# Substitutions in a nanobody against an MmcQ/YjbR family protein

The nanobody covers a mostly helical surface of an MmcQ/YjbR family DNA-binding protein from Alphaproteobacteria. One helix presents leucine and isoleucine side chains among a histidine and acidic residues, with an arginine in the loop just beyond it. A later helical stretch adds further acidic and nonpolar side chains alongside.

Target sequence: MATLDDLRRLSLALPGAHEVTYKGAPWFNVGRKTFALVWNDRAVLKLDRAHQDLLFEIRPDVFQPCKVATVHWSYVDLAALEDAELETLVREAWTQIVPKKVSRAAG

Starting nanobody (VHH) sequence: QLQLVESGGGLVQAGGSMRLSCAASGSISNYIMGWHRQAPGKQRELVAAIYGGATYYDDSVKGRFTISRDNTKNTVYLQMNSLKVEDTAVYYCARFSPYSGKPDYWGQGTQVTVSS

Co-folded model of the target and the binder:
């Protein structure tokens, strides 16, 4: 089962990622853009919009709509995820805010 | 290693109907199963998905397409009604983890061509 400590570790492992504290909670940024955060003691990810639409309908028990600063995010129930699943979702979130070239990382 | 094999594609006139099938070589009962399509020069896009009793449809196909599955046959179906020329594409069956929502297995695809 994944935890908020796992969210922090996986977020900070991504290129250019750093943590800022906003209103007493961690936000994970690249530059000035946020891809993951903690809000109301819950994990929040900026997933692809079409993917969020799917997840909100197919797995509303795990993924629920979250709107922060006019941006559409997903709450994520970490307890329902394996670590590998969280890592995949965090990487997706990171790709939403970084340039395409950076997100493809030399393979 | 899961294999997914699509069938049922072909040529159909606009306004017609077609049913696609996706046979899986193993159990699909605990996975999201989806149909994607790729038109020439476009990116592959999710069309419909099913997990347990929950379904998802892209807005462009709502009311016209129906996804279903038969877990005893490890088969997923896409019933396509009121077909439009814009539905012309290669249709792919895919399997997803119910937690990540990203496909981990794809079929080879079946061509659907809608003529006016």
């Amino acid at each position: 089962m994944a935890t908020l400590d796992d969210l922090r570790r996986l977020s900070l492992a991504l290129p250019g990622a750093h943590e800022v504290t906003y209103k007493g909670a961690p936000w994970f940024n690249v530059g000035r853009k946020t891809f993951a955060l903690v809000w109301n003691d819950r994990a929040v990810l900026k997933l692809d919009r079409a993917h969020q639409d799917l997840l909100f309908e197919i797995r509303p028990d795990v993924f629920q709509p979250c709107k922060v600063a006019t941006v559409h995010w997903s709450y994520v129930d970490l307890a329902a995820l394996e670590d590998a699943e969280l890592e995949t979702l965090v990487r997706e979130a990171w790709t939403q805010i970084v340039p395409k070239k950076v997100s493809r990382a030399a393979g | 290693q899961l294999q997914l094999v699509e069938s049922g594609g072909g040529l159909v006139q606009a306004g017609g109907s077609m049913r696609l099938s996706c046979a899986a070589s193993g159990s699909i009962s605990n996975y999201i199963m989806g149909w994607h399509r790729q038109a020439p020069g476009k990116q592959r896009e999710l069309v419909a998905a099913i997990y347990g009793g929950a379904t998802y449809y892209d807005d462009s196909v709502k009311g016209r397409f129906t996804i279903s599955r038969d877990n005893t046959k490890n088969t997923v179906y896409l019933q396509m009604n009121s077909l439009k020329v814009e539905d012309t594409a290669v249709y792919y069956c895919a399997r997803f983890s119910p937690y990540s929502g990203k496909p981990d297995y794809w079929g080879q695809g079946t061509q659907v061509t809608v003529s006016s």

All structures and outcomes here are computed predictions, plausible but untested by experiment. Residues are numbered sequentially along each chain, without an antibody numbering scheme.

In the starting complex, binder I32 in CDR1 and Y51, A54 and Y56 in CDR2 gather around target I58. Binder Y51 also reaches target R59, and binder Y56 lies across target D53, L54 and E57. The binder's framework L46 and CDR3 residue F96 both meet target L54. Further along CDR3, Y99 rests against target L81 and E85, and the backbone of S100 hydrogen-bonds to target H51. Every substitution is in the binder, and each variant is compared with the parent sequence, meaning the best design up to that point.

1. S100K/G101P, in CDR3, gives higher predicted affinity. K100 keeps the backbone hydrogen bond to target H51, and its longer side chain reaches target T88. Where G101 only grazes target H51, proline sits against both H51 and E92. Proline also restricts the backbone, so it may steady the loop as well as add contact, although the two substitutions are not separated here. Both enter the parent sequence.

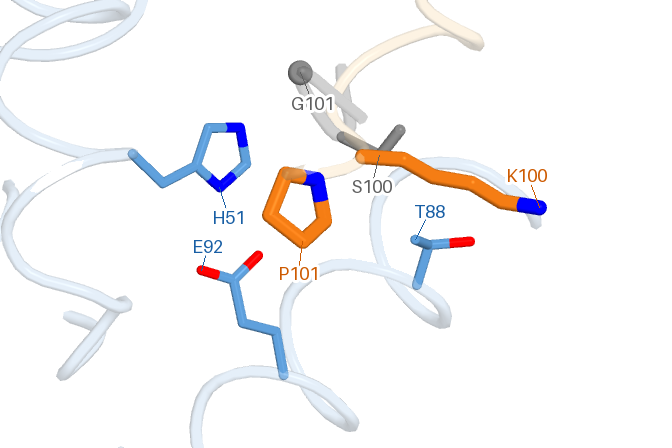
S100K/G101P with target H51, T88 and E92 in blue, old side chains in gray and new ones in orange, and the old binder superimposed on the new pose. Here and below, any dashes link polar atoms that lie close in one sampled model; a bond that most other predictions lack is treated as absent in the text.

2. With Y51R/Y99L, in CDR2 and CDR3, predicted affinity is lower. In the parent sequence, Y51 lies against target I58 and R59, while Y99 hydrogen-bonds to target R59 and contacts F63, L81, E85 and L89. The variant docks differently: R51 bonds to the backbone of target D53, and L99 finds no lasting partner. Losing both sets of tyrosine contacts may unsettle the original pose, but neither substitution can be blamed alone. The parent sequence stays.

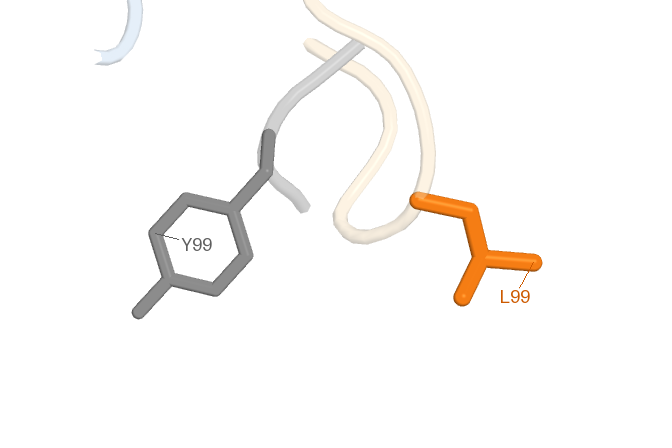
Y99L, with the old binder superimposed on the new pose and no target residue near enough to show.

3. Y56H/F96W, in CDR2 and CDR3, leaves predicted affinity about the same. H56 retains the tyrosine's contacts with target L54 and E57 and adds a hydrogen bond to E57. W96 meets target L54 as phenylalanine does. Elsewhere, binder L46 loses target L54 and binder K100 loses target T88, so gains and losses may cancel. Neither substitution is kept.

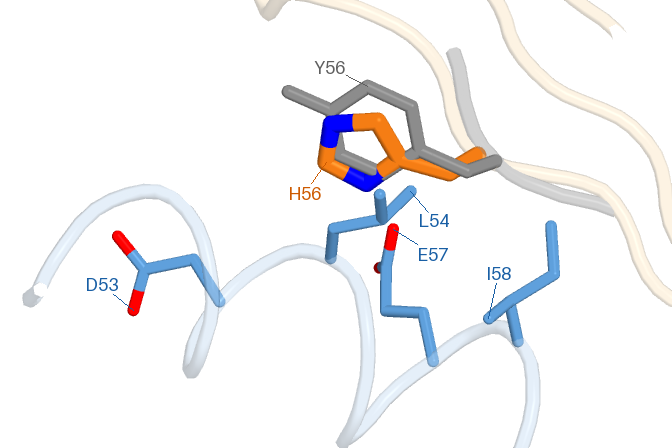
Y56H beside target D53, L54, E57 and I58.

4. For F96Q/P98V, both in CDR3, predicted affinity is much higher. P98 only brushes target E85, whereas V98 makes a backbone hydrogen bond to target H51. Q96 gives up the phenylalanine's packing and has only faint contact with target H51 and L54, while binder I32 now reaches L54. Removing the bulky ring may let the loops settle more favorably against the helix. Both substitutions are carried forward.

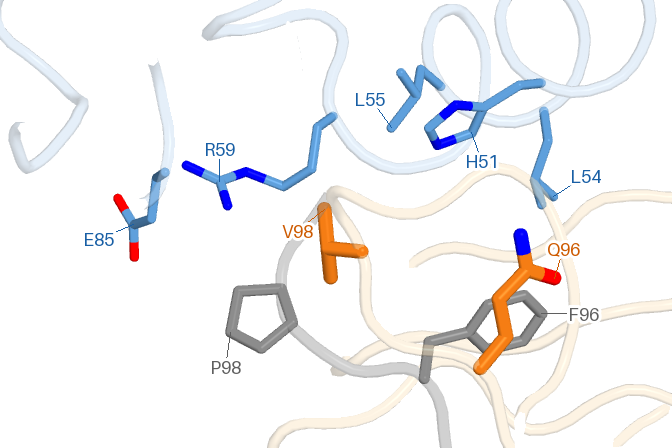
F96Q/P98V with target H51, L54, L55, R59 and E85.

5. T55N/Q96N, in CDR2 and CDR3, makes predicted affinity much lower. T55 skims target E57 and I58, and N55 skims only E57. Shortening Q96 by a methylene removes its faint contacts with target H51 and L54. These small changes do not explain so large a drop. The variant is dropped.

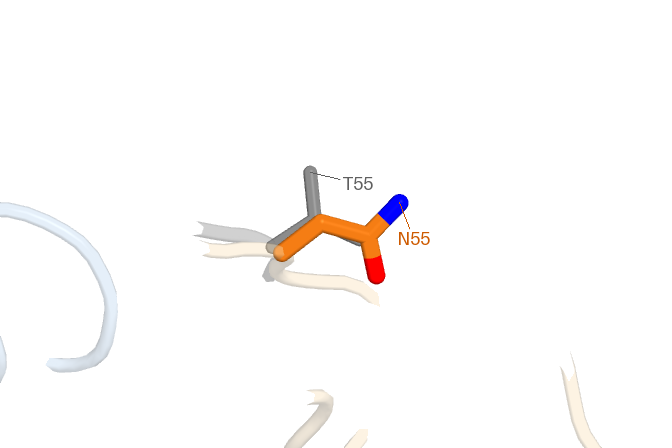
T55N, with no target residue close enough to appear.

6. Predicted affinity is lower with Y99N/K100V, in CDR3. N99 hydrogen-bonds to target E85 and still touches L89, but loses the tyrosine's reach to target F63 and L81. V100 preserves the backbone bond to target H51 while losing T88. The new polar bond apparently does not repay the packing lost across the two positions, and the parent sequence stands.

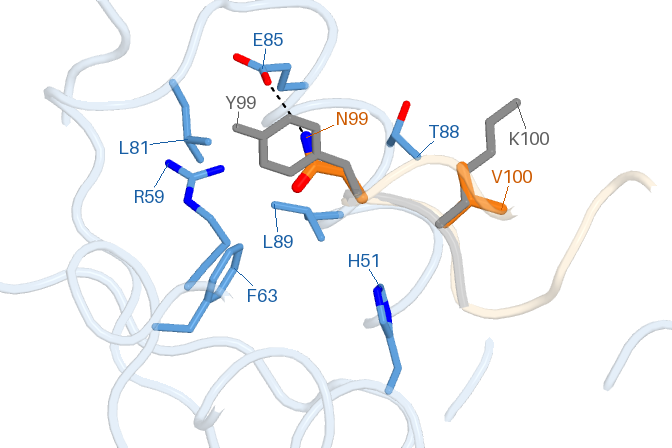
Y99N/K100V with target H51, R59, F63, L81, E85, T88 and L89.

7. The CDR3 pair Q96I/V98N lowers predicted affinity. I96 has only marginal contact with target L54, much like the glutamine. N98 lies against target E85 and no longer bonds through its backbone to target H51. Binder Y99 takes up such a bond and gains target L55 and R59, while binder I32 loses target L54. This suggests that the loop shifts into a less favorable position despite the added contacts. Neither substitution is retained.

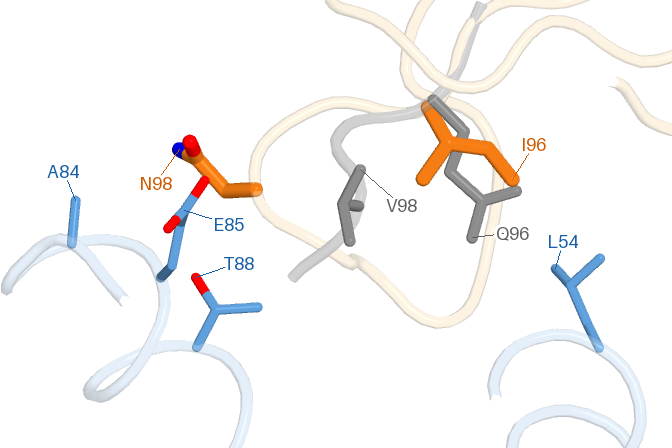
Q96I/V98N with target L54, A84, E85 and T88, the old binder overlaid on the new pose.

8. With Y99R/P101Q, in CDR3, predicted affinity is much lower. R99 contacts target E85 and T88 but leaves the nonpolar F63, L81 and L89 that tyrosine reaches. Q101 touches the same target residues as proline: D48, H51 and E92. A charged side chain may suit the partly hydrophobic site around binder position 99 poorly, and glutamine lacks proline's backbone restraint. The parent sequence is unchanged.

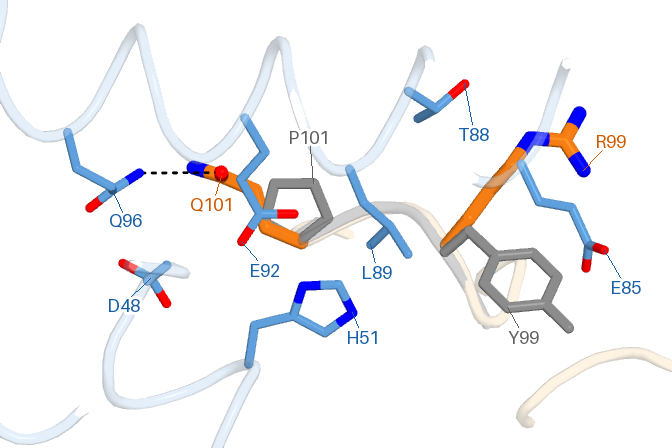
Y99R/P101Q with target D48, H51, E85, T88, L89, E92 and Q96.

9. A54L/Y56T, in CDR2, has lower predicted affinity. The new leucine keeps the alanine's contact with target I58 and extends to P60. The short T56 holds target E57 but not L54. Binder L46 also loses target L54, and binder K100 loses target T88. Uncovering the target's leucine plausibly outweighs the added contact, and the pair is set aside.

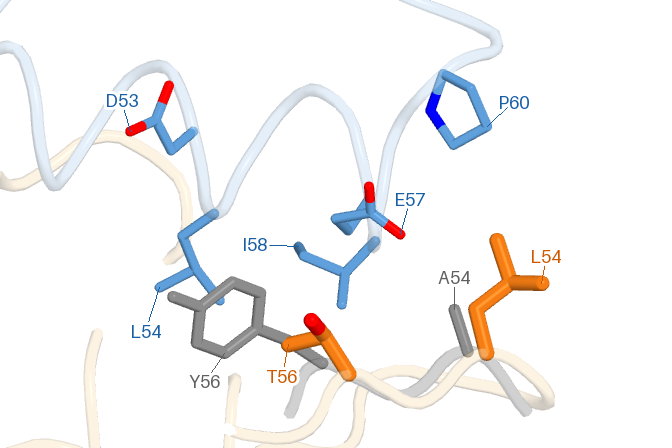
A54L/Y56T with target D53, L54, E57, I58 and P60.

10. For A49S/Y51N, in CDR2, predicted affinity is lower. Serine, like alanine, scarcely meets target L54. N51 stays against target I58 but lacks the tyrosine's contact with R59, and binder L46 parts from target L54. A broad ring probably spans the isoleucine and arginine better than a small amide can. The parent sequence remains.

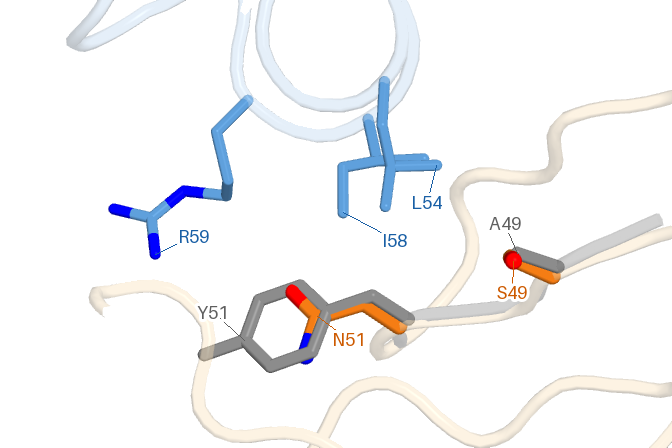
A49S/Y51N with target L54, I58 and R59.

11. V98P/K100S restores two starting residues in CDR3, and predicted affinity is essentially unchanged. Both positions keep their backbone hydrogen bonds to target H51, and only the lysine's contact with target T88 goes. Those bonds therefore need neither valine nor lysine in this setting. The result hints that F96Q and G101P matter more to the earlier gains than their partners do, although the two reversions could offset each other. V98 and K100 stay in the parent sequence.

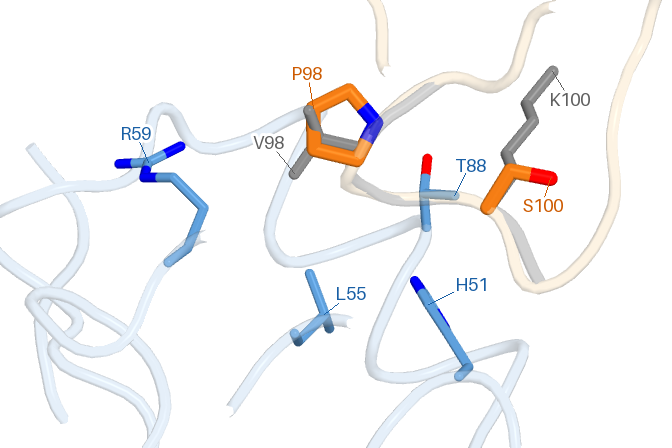
V98P/K100S with target H51, L55, R59 and T88.

12. A54D/K100I, in CDR2 and CDR3, brings lower predicted affinity. D54 touches target I58 as alanine does, but places a negative charge near an acidic helix. I100 keeps the contact with target T88 and loses the backbone bond to H51. Charge repulsion, the missing bond or both could account for the decline. Neither substitution is adopted.

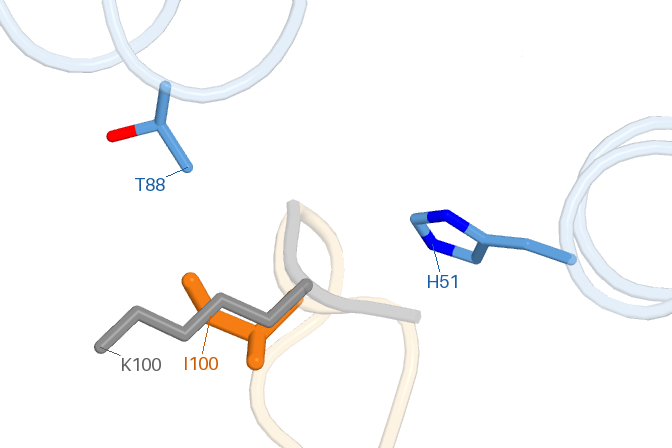
K100I with target H51 and T88.

13. Y56K/P101G, in CDR2 and CDR3, lowers predicted affinity. K56 still lies along target L54 and E57, though binder L46 loses its contact with L54. Proline's packing against target D48, H51 and E92 shrinks to glycine's glancing contact with H51 and E92. Both new residues are more flexible than those they replace, which may add to the cost of the lost packing. The parent sequence is retained.

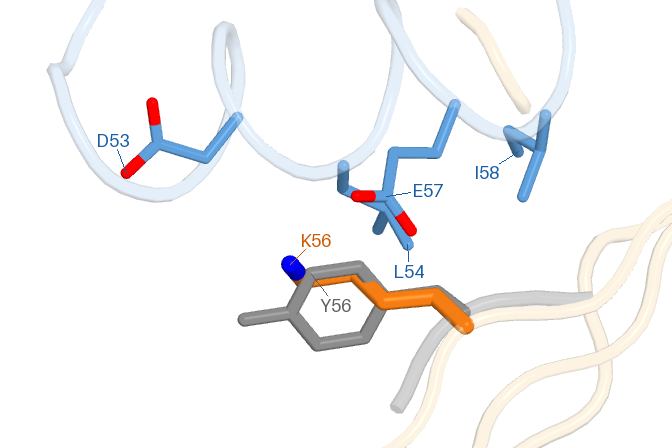
Y56K beside target D53, L54, E57 and I58.

14. With I32V/P101G, in CDR1 and CDR3, predicted affinity is lower. The smaller V32 keeps target L54 but falls short of I58. G101 exchanges proline's packing for a backbone hydrogen bond to target E92. Binder Y56 gains target D53, while binder K100 loses target T88. A second decline with glycine supports a preference for proline at 101, though each comes with another substitution. The variant is not kept.

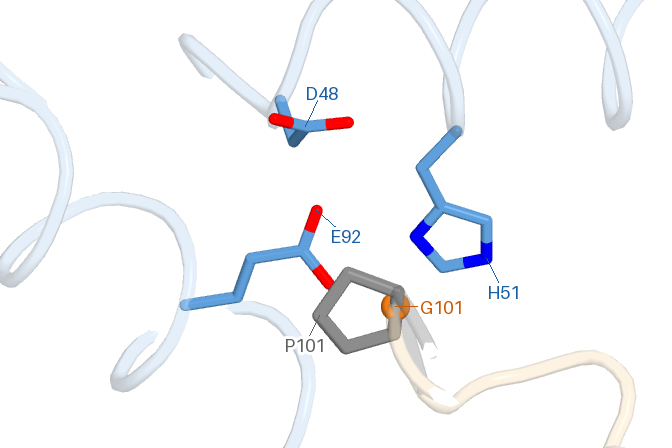
P101G with target D48, H51 and E92.

15. Y56R/V98E, in CDR2 and CDR3, gives much lower predicted affinity. R56 keeps the contacts with target L54 and E57, forms a salt bridge with E57, and both touches D53 and bonds to its backbone. E98 retains the backbone bond to target H51 and adds packing and a salt bridge with R59. Binder L46 loses target L54 and binder K100 loses target T88, but the same losses are tolerated in variant 3, so the contacts do not explain the drop. One possibility is that stripping water from the new charges costs more than the salt bridges return. The parent sequence stays.

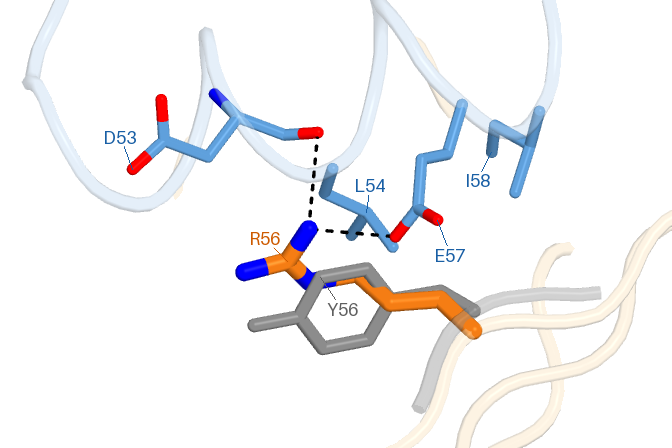
Y56R beside target D53, L54, E57 and I58.

16. For A49Y/Y51E, in CDR2, predicted affinity is much lower. Y49 presses against target L54, which alanine hardly reaches. E51 keeps target I58 and replaces the tyrosine's packing against R59 with a salt bridge. Binder V98 gains target I58 and R59, and binder Y99 gains target L55. However, binder L46 and Y56 both lose target L54, and Y56 also loses target E57. The bulky Y49 may displace these neighbors, and glutamate may be a poor stand-in for a ring. Both substitutions are discarded.

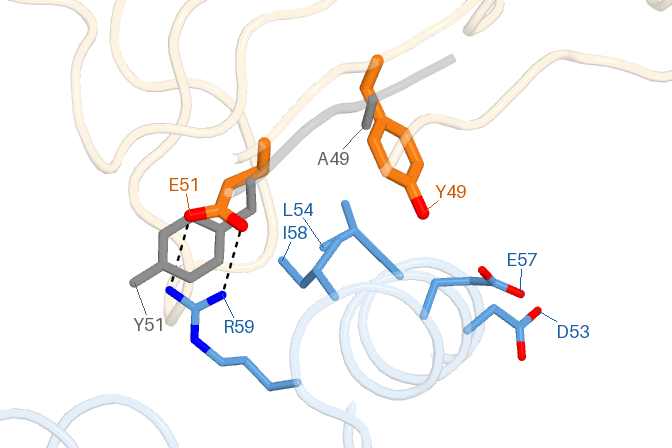
A49Y/Y51E with target D53, L54, E57, I58 and R59.

17. A54R/Y99V, in CDR2 and CDR3, has higher predicted affinity. R54 keeps the contact with target I58, extends to P60 and hydrogen-bonds to the backbone of E57. V99 gives up target F63 and L81 but holds E85 and L89 and adds T88, so an aromatic ring is not essential here. Arginine plausibly suits the end of the target helix, where backbone carbonyls are available to a long hydrogen-bond donor, but its share of the gain is not isolated. Both substitutions join the parent sequence.

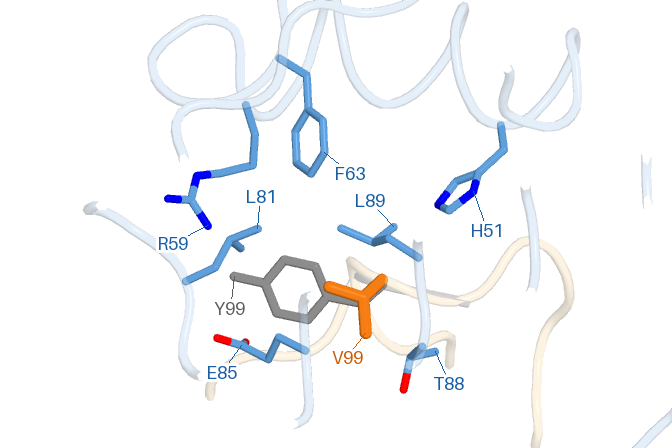
Y99V with target H51, R59, F63, L81, E85, T88 and L89.

Variant 17 is the best design overall. It carries A54R/F96Q/P98V/Y99V/S100K/G101P, its interface is modelled with confidence, and its predicted affinity is much higher than that of the starting nanobody.

Final sequence: QLQLVESGGGLVQAGGSMRLSCAASGSISNYIMGWHRQAPGKQRELVAAIYGGRTYYDDSVKGRFTISRDNTKNTVYLQMNSLKVEDTAVYYCARQSVVKPKPDYWGQGTQVTVSS

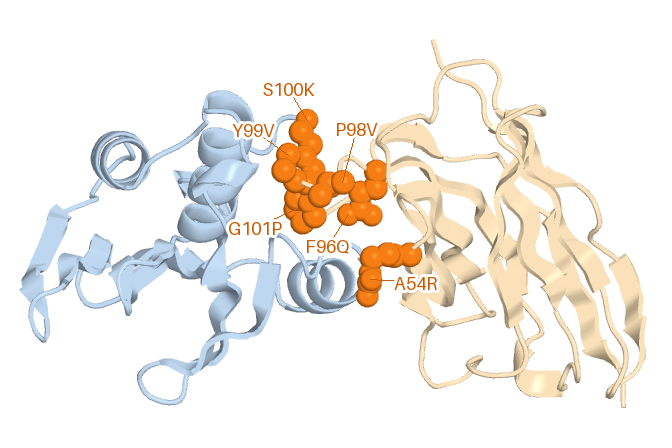
The final complex, with the target in pale blue, the binder in pale orange and side chains that differ from the start as orange spheres.

The predictions favor a binder that covers target L54 and I58 with nonpolar and aromatic side chains, supplied here by I32, L46, Y51 and Y56. Histidine appears tolerable at binder position 56, and arginine at binder position 54 extends the interface to target P60 and the backbone of E57. In CDR3, they favor backbone hydrogen bonds from positions 98 and 100 to target H51, which more than one side chain can support, together with proline at 101 and a residue at 99 that packs against target E85 and L89, such as valine or tyrosine. Glutamine at binder position 96 accompanies the best results despite making little contact.

The predictions disfavor variants that replace binder Y51 with a small polar or charged residue, put threonine, lysine or arginine at 56, crowd position 49, swap Q96 for asparagine or isoleucine, or remove P101. Because the substitutions come in pairs, these preferences at single positions remain inferences. Both variants that add salt bridges have much lower predicted affinity, so on this surface preserving the packing and backbone bonds looks more useful than pairing up charges.